Interviewer: The target is a DUF1259 domain-containing protein from Bacillota: MTTICRGFLLESIKMNGTDIPPSMGVSQAINFQTEGQKAATTGDFVLTANKVNPVVRTLKEYGIAVTALRSHMLTETPRLFFMHFWAVDNPDKLAYGLRKALGLTNTIM

The starting nanobody, numbered sequentially, is: QVQLQESGGGTVQPGGSLKLSCSAAPELNFRFYSRGWFRQAPGQEREFVAGIDGFTGRPYYADSVKGRFTISRDNAMNAVYLQMNSVKAEDTAVYYCAAYSILSLRFSPSRAAYWGQGTQVTVSS

Predicted starting complex, target first:
């Protein structure tokens, strides 16, 4: 079973004074594929700077690897960071950890 | 193996009340699953009635049942309930329980991980 979840940031994001709508790729993305007793998950969290460490800590607590962290754009307000993640583990554990991490963000799912 | 089991269906008069129950296997507990109620009348598509988010406990209702039906859960019994009040003829249907990953954002039929076998509710004078 494959689940694709997207969440939209509630923050107003601007690039050089122009609003960036969520449809332009500024959204949380979680891909989740269950096979047997395991699931594989990967995706992106889109985070303001103050959410990076709390989200990393939560993902680590549930065995979810942070595989990349990048700035979104050079000039944007607020500054956004994309955090890529990966795990293969018990599906319920991963789902719970990802849902807990989403709760630390200002996201509408 | 049966993962979800509905009960409590039957015949009820218009304006009356009925309470449906859905029990679930232990592995489908609310820490990991949201639960929903759907219904299907003959010749109709299965439609959403009510759901409860497994992570937050927040309920959601179809517009057609708001104010009349109440979804609730009992974590200890791993059960979800649908209290049906002020029932109408159009509430006549087979009612199905469904379970969803807590990562599912919508209670659509195509995203349900598990379905119950259904329980008939008939509203007649």
């Amino acid at each position: 079973m494959t689940t694709i979840c997207r969440g939209f940031l509630l923050e107003s994001i601007k690039m050089n004074g122009t609003d960036i709508p969520p449809s332009m790729g500024v959204s949380q993305a979680i891909n989740f594929q269950t096979e047997g007793q395991k699931a594989a998950t990967t995706g992106d969290f889109v985070l303001t700077a103050n959410k990076v460490n709390p989200v990393v800590r939560t993902l680590k607590e549930y065995g979810i690897a942070v595989t990349a962290l990048r700035s979104h754009m050079l000039t944007e307000t607020p500054r956004l960071f994309f955090m890529h993640f990966w795990a293969v583990d018990n599906p319920d554990k991963l789902a719970y950890g990802l849902r807990k991490a989403l709760g630390l963000t200002n996201t509408i799912m | 193996q049966v993962q979800l089991q509905e009960s409590g269906g039957g015949t009820v008069q218009p304006g009356g009340s009925l309470k449906l129950s859905c029990s679930a296997a232990p592995e489908l507990n609310f820490r990991f699953y949201s639960r929903g109620w759907f219904r299907q009348a003959p010749g109709q598509e299965r439609e959403f009635v009510a759901g409860i988010d497994g992570f937050t406990g927040r309920p959601y209702y179809a517009d057609s049942v708001k104010g009349r039906f109440t979804i609730s859960r009992d974590n200890a019994m791993n059960a979800v309930y649908l209290q049906m009040n002020s029932v109408k003829a159009e509430d006549t249907a087979v009612y199905y329980c469904a379970a969803y990953s807590i990562l599912s954002l919508r209670f659509s039929p195509s995203r349900a991980a598990y379905w119950g076998q259904g329980t008939q509710v008939t509203v007649s004078s």

Designer: All structures and binding changes here are computed, not measured.

Interviewer: The first design changes the binder's F to V at position 30, R to D at 31, F to L at 55 and P to T at 59. R31 touches target Y96, and F55 touches Y96, R99 and K100; the others lack steady contacts. What's the likely effect?

Designer: Likely a loss in binding, with no reliable pose. D31 may be repelled by nearby target D92. The start remains the baseline.

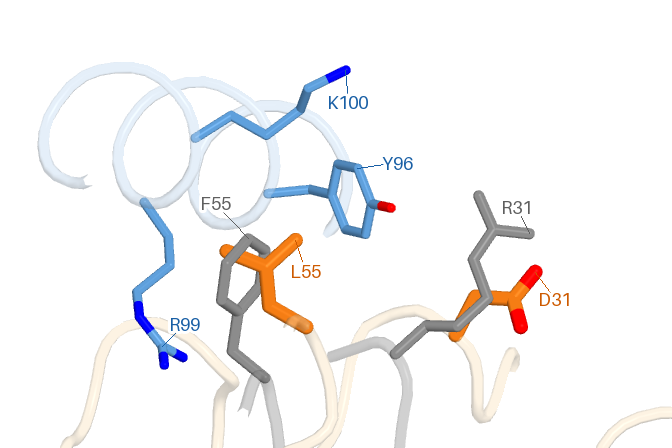
Binder edits F to L at 55 and R to D at 31 by target Y96, R99 and K100, with old side chains gray, new orange and target blue. In every panel, a dashed line is a polar contact in that particular model; the text counts only contacts that most of the models share.

Interviewer: Next, D to S at 53 and S to L at 104. D53 forms a salt bridge with target R99; S104 grazes C5. Does this weaken the interaction?

Designer: Yes, it's predicted to weaken, and placement becomes uncertain. Serine cannot balance R99's charge, which may explain it.

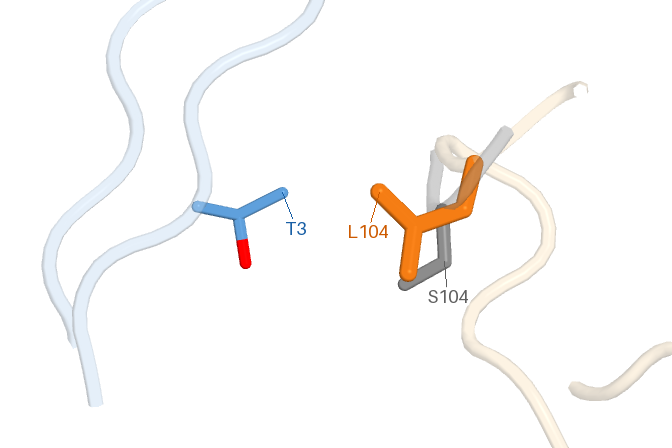
S to L at 104, with target T3.

Interviewer: Take F to L at 32, D to N at 53 and L to D at 103. Besides D53's bridge, binder F32 meets target D92 and Y96, while L103 meets target I30, F32, A95, L98 and R99. How does recognition change?

Designer: Predicted recognition worsens sharply, leaving no trustworthy pose. Burying aspartate among mostly nonpolar residues is probably costly, and the bridge's charge goes too.

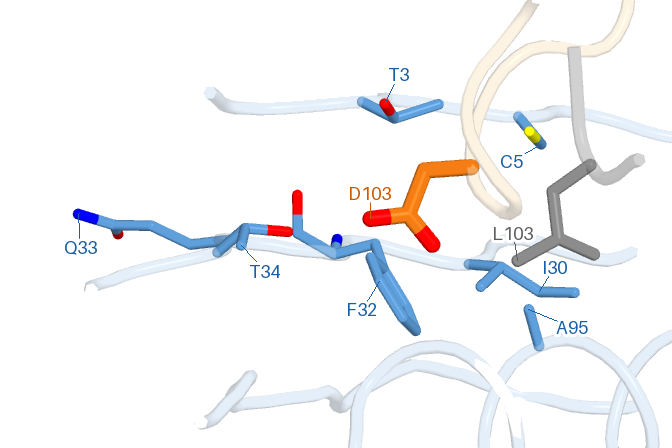
L to D at 103, overlaid near target I30, F32 and A95.

Interviewer: Consider F to A at 32, F to G at 55 and L to Y at 105. Both phenylalanines touch target Y96; L105 touches C5 and M109. Improvement or liability?

Designer: A predicted liability, without a dependable pose. Removing both rings plausibly leaves Y96 poorly covered, though tyrosine could also fit badly.

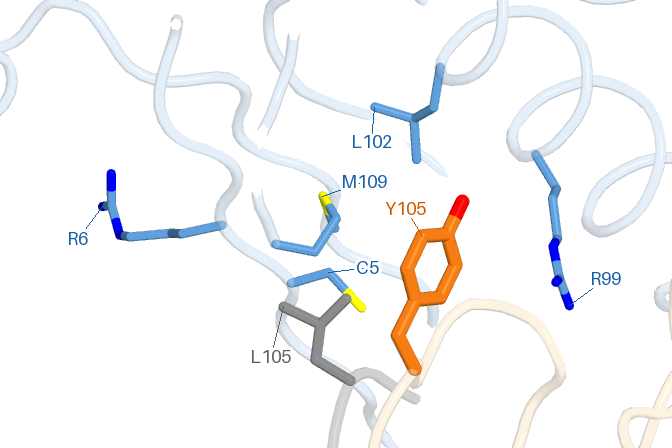
L to Y at 105, near target C5, L102 and M109.

Interviewer: What's the verdict on Y to K at 33 and D to G at 53? Y33 brushes target D92, and D53 pairs with R99.

Designer: Unfavourable, with weaker predicted binding and an unresolved pose. Losing D53 is again a suspect, but never the only change.

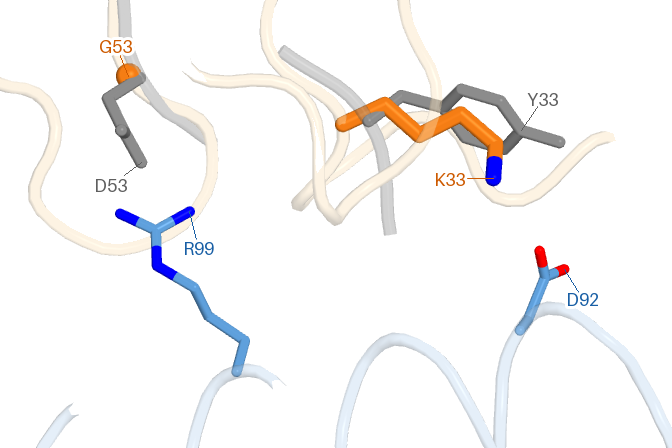
D to G at 53 and Y to K at 33, overlaid near target R99 and D92.

Interviewer: Suppose I introduce F to I at 32, F to P at 55, S to F at 101 and L to M at 105. The phenylalanines flank target Y96, S101 skims A95, and L105 meets C5 and M109. Does binding go down?

Designer: No, predicted binding rises, making this the baseline. F101 reaches target T3, C5 and F32, plausibly filling space serine left empty. I32 meets P91, P55 keeps Y96 and R99, and M105 meets L102 and M109. R31 gains a salt bridge to D92, while L103 trades target F32 and A95 for L102. No edit earns sole credit.

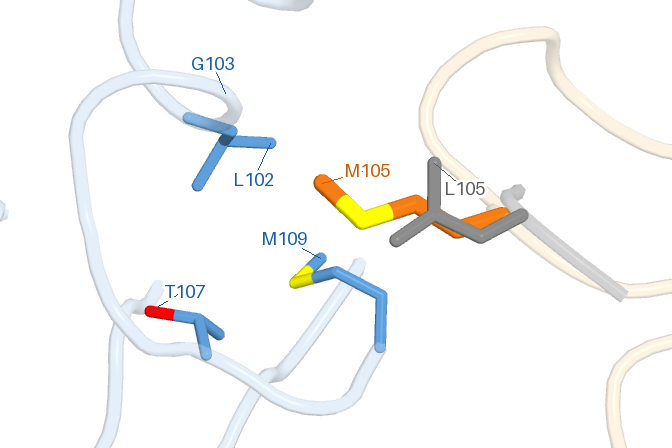
L to M at 105, overlaid near target L102 and M109.

Interviewer: What's the likely effect of R to N at 31 and S to W at 104? R31 holds that bridge; S104 only grazes target C5 and M109.

Designer: Likely a large gain, and both edits join the baseline. N31 hydrogen-bonds to D92, and W104 rests against C5 and M109. Its broad ring probably suits those sulfur-containing side chains, outweighing contacts that binder M105 and R111 lose.

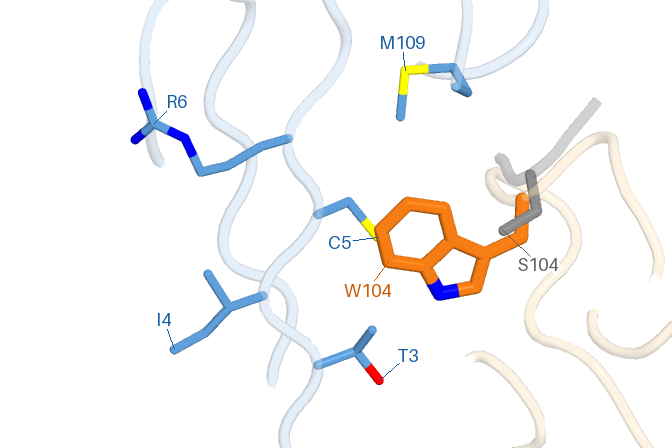
S to W at 104, near target C5 and M109.

Interviewer: Do N to H at 31 and Y to V at 33 weaken the interaction? N31 bonds to target D92, and Y33 now lies against M1.

Designer: Yes, greatly in the prediction, and no clear pose emerges. Histidine may miss the hydrogen bond, or valine may fall short of M1.

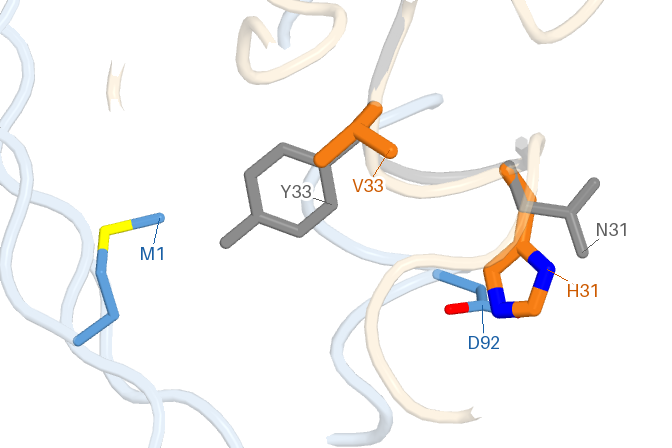
N to H at 31 and Y to V at 33, overlaid near target D92 and M1.

Interviewer: How do I to E at 32 and L to A at 103 alter recognition? I32 touches target P91 and D92; L103 nestles among C5, I30, L98, R99 and L102.

Designer: Modelled recognition is far worse, with placement uncertain. Glutamate would face a like charge at D92, and alanine probably leaves a hydrophobic cavity.

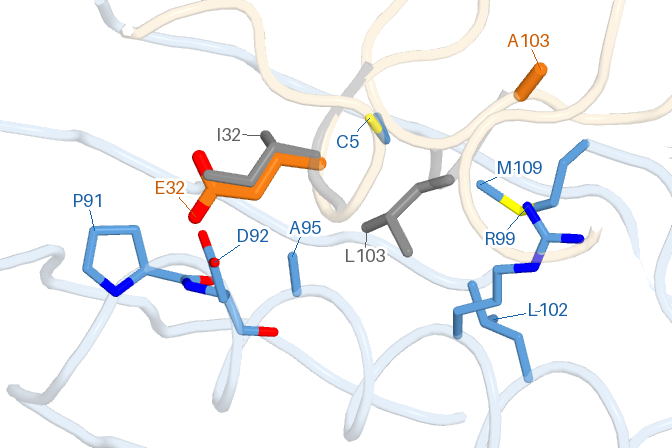
L to A at 103 and I to E at 32, overlaid near target C5, L102, P91 and D92.

Interviewer: Now N to R at 31, S to D at 108 and Y to V at 114. N31 bonds to target D92, S108 has no steady partner, and Y114 brushes M1. Improvement or liability?

Designer: Neither; it's predicted to be neutral, so the baseline stays. R31 bridges to D92, I32 adds A95, and the other edited positions remain peripheral. Arginine and asparagine both seem acceptable, suggesting W104 drove the earlier gain.

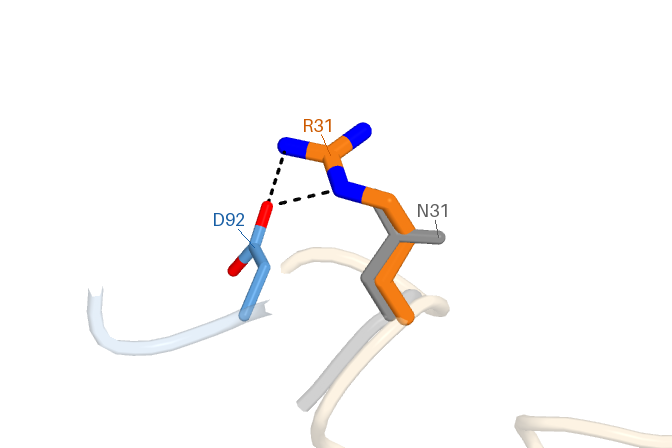
N to R at 31, with target D92.

Interviewer: What's the verdict on E to W at 27 and A to S at 113? Neither old residue steadily contacts the target.

Designer: Neutral, with predicted binding about unchanged, and neither is kept. The new residues find no steady partners either, so the extra bulk presumably goes unused.

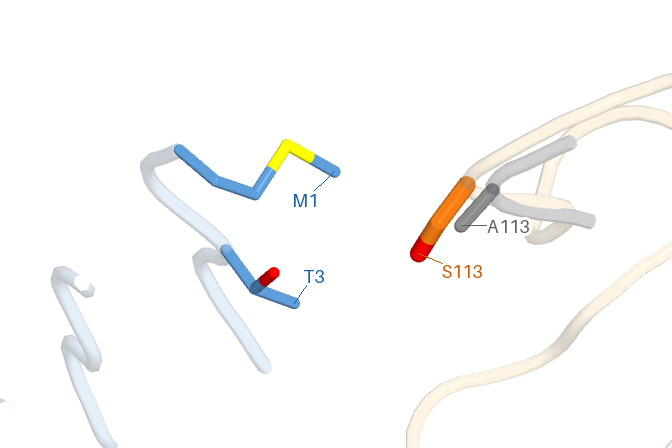
A to S at 113, with target M1 and T3.

Interviewer: If I introduce I to K at 32, W to S at 104 and M to L at 105, does binding go down? I32 meets target P91 and D92, W104 covers C5 and M109, and M105 now touches R99.

Designer: Yes, predicted binding drops steeply, with no convincing pose. Losing tryptophan's surface probably hurts, and lysine may too.

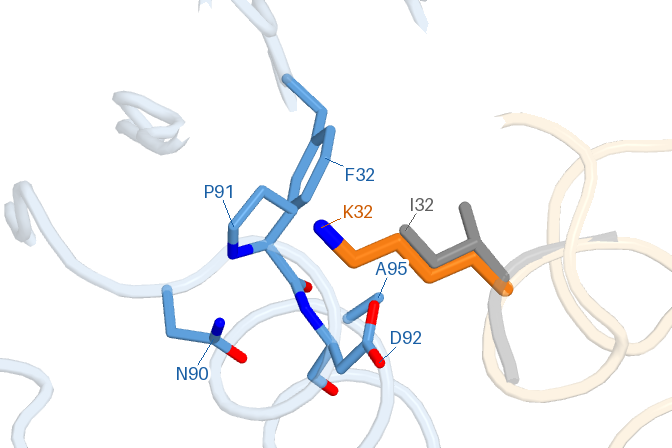
I to K at 32, overlaid near target P91, D92 and A95.

Interviewer: What's the likely effect of N to T at 29 with I to K at 32? N29 grazes target D92; I32 sits against P91 and D92.

Designer: Likely a large loss. T29 still only grazes D92. K32 forms a salt bridge with it but loses P91, and N31's hydrogen bond disappears. The charge pair apparently cannot replace nonpolar packing and that bond.

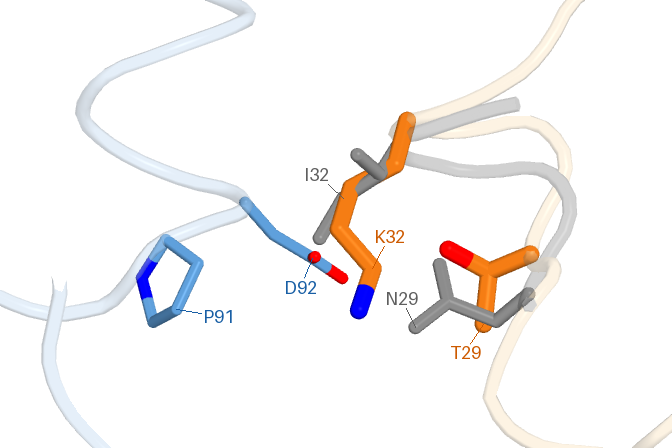
I to K at 32 and N to T at 29, with target P91 and D92.

Interviewer: Try D to G at 53, I to F at 102, L to I at 103 and Y to F at 114. D53 bridges to target R99, I102 touches A95 and R99 with a backbone hydrogen bond to the latter, L103 fills its hydrophobic site, and Y114 skims M1. Does the interaction weaken?

Designer: Yes, severely in the prediction, and the pose is unreliable. The bridge's acid is gone, and reshaping neighbouring hydrophobic residues may spoil a close fit.

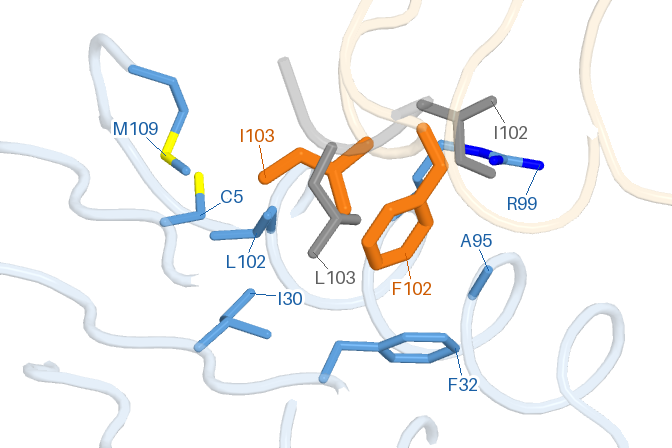
L to I at 103 and I to F at 102, near target I30, A95 and R99.

Interviewer: How do N to R at 31, G to S at 54 and P to A at 109 alter recognition? N31 bonds to target D92; the others lack steady contacts.

Designer: Predicted recognition improves, and this becomes the baseline. R31 bridges to D92 and makes a backbone hydrogen bond with Y96. N29 bonds to D92, and I32 exchanges P91 for A95 and Y96. S54 just brushes Y96, while A109 has no steady partner. Since arginine appeared in a neutral design, the accompanying edits may help the loops settle.

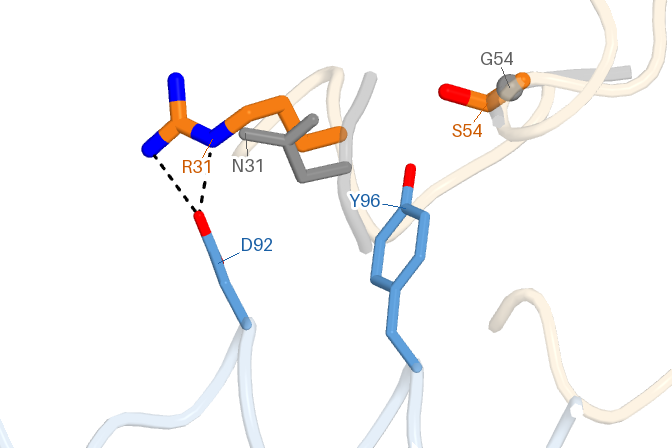
N to R at 31 and G to S at 54, with target D92 and Y96.

Interviewer: Are P to I at 55 and F to W at 101 an improvement or a liability? P55 touches target Y96 and R99; F101 touches target T3, F32 and A95.

Designer: A major predicted liability. Both retain their partners, and W104 adds T3, but R31 loses its salt bridge and backbone bond, and I32 loses A95. The bulkier residues may nudge the binder out of position.

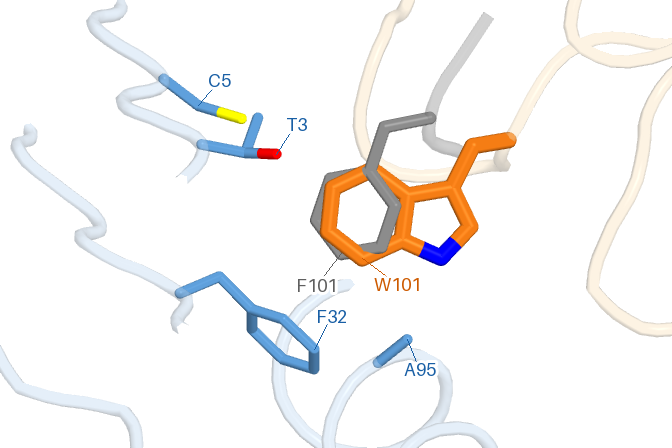
F to W at 101, near target T3, F32 and A95.

Interviewer: Which design is best overall?

Designer: The one adding S54 and A109 while restoring R31. It carries forward I32, P55, F101, W104 and M105, and is predicted to bind far better than the start, with a confident interface.

Its sequence is: QVQLQESGGGTVQPGGSLKLSCSAAPELNFRIYSRGWFRQAPGQEREFVAGIDSPTGRPYYADSVKGRFTISRDNAMNAVYLQMNSVKAEDTAVYYCAAYFILWMRFSASRAAYWGQGTQVTVSS

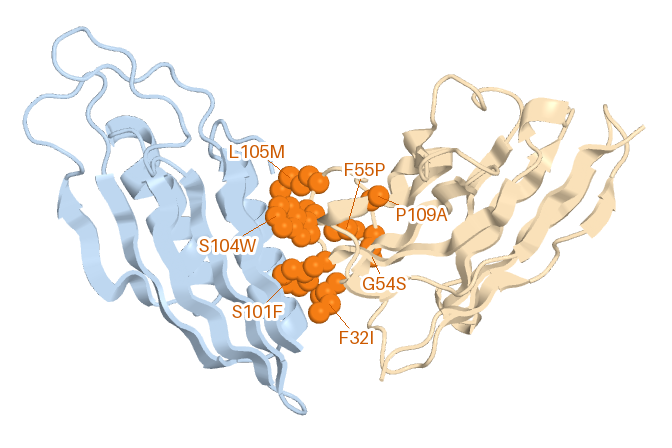
The final complex, with target pale blue, binder pale orange and side chains differing from the start as orange spheres.

Interviewer: What does this target want from a binder?

Designer: The predictions favor a hydrophobic CDR3 spanning the target's helix and strands: F101 against target T3, F32 and A95, I102 against A95 and Y96, L103 among C5, I30, L98 and L102, W104 over C5 and M109, and M105 beside L102. Around it, they favor an acid at binder position 53 for target R99, arginine or asparagine at 31 for D92, and compact nonpolar I32 and P55 beside Y96.

They disfavor charge at 32, losing D53, shrinking or charging L103, and enlarging 55 and 101 together. Those edits all came in combinations, so individual blame remains an inference.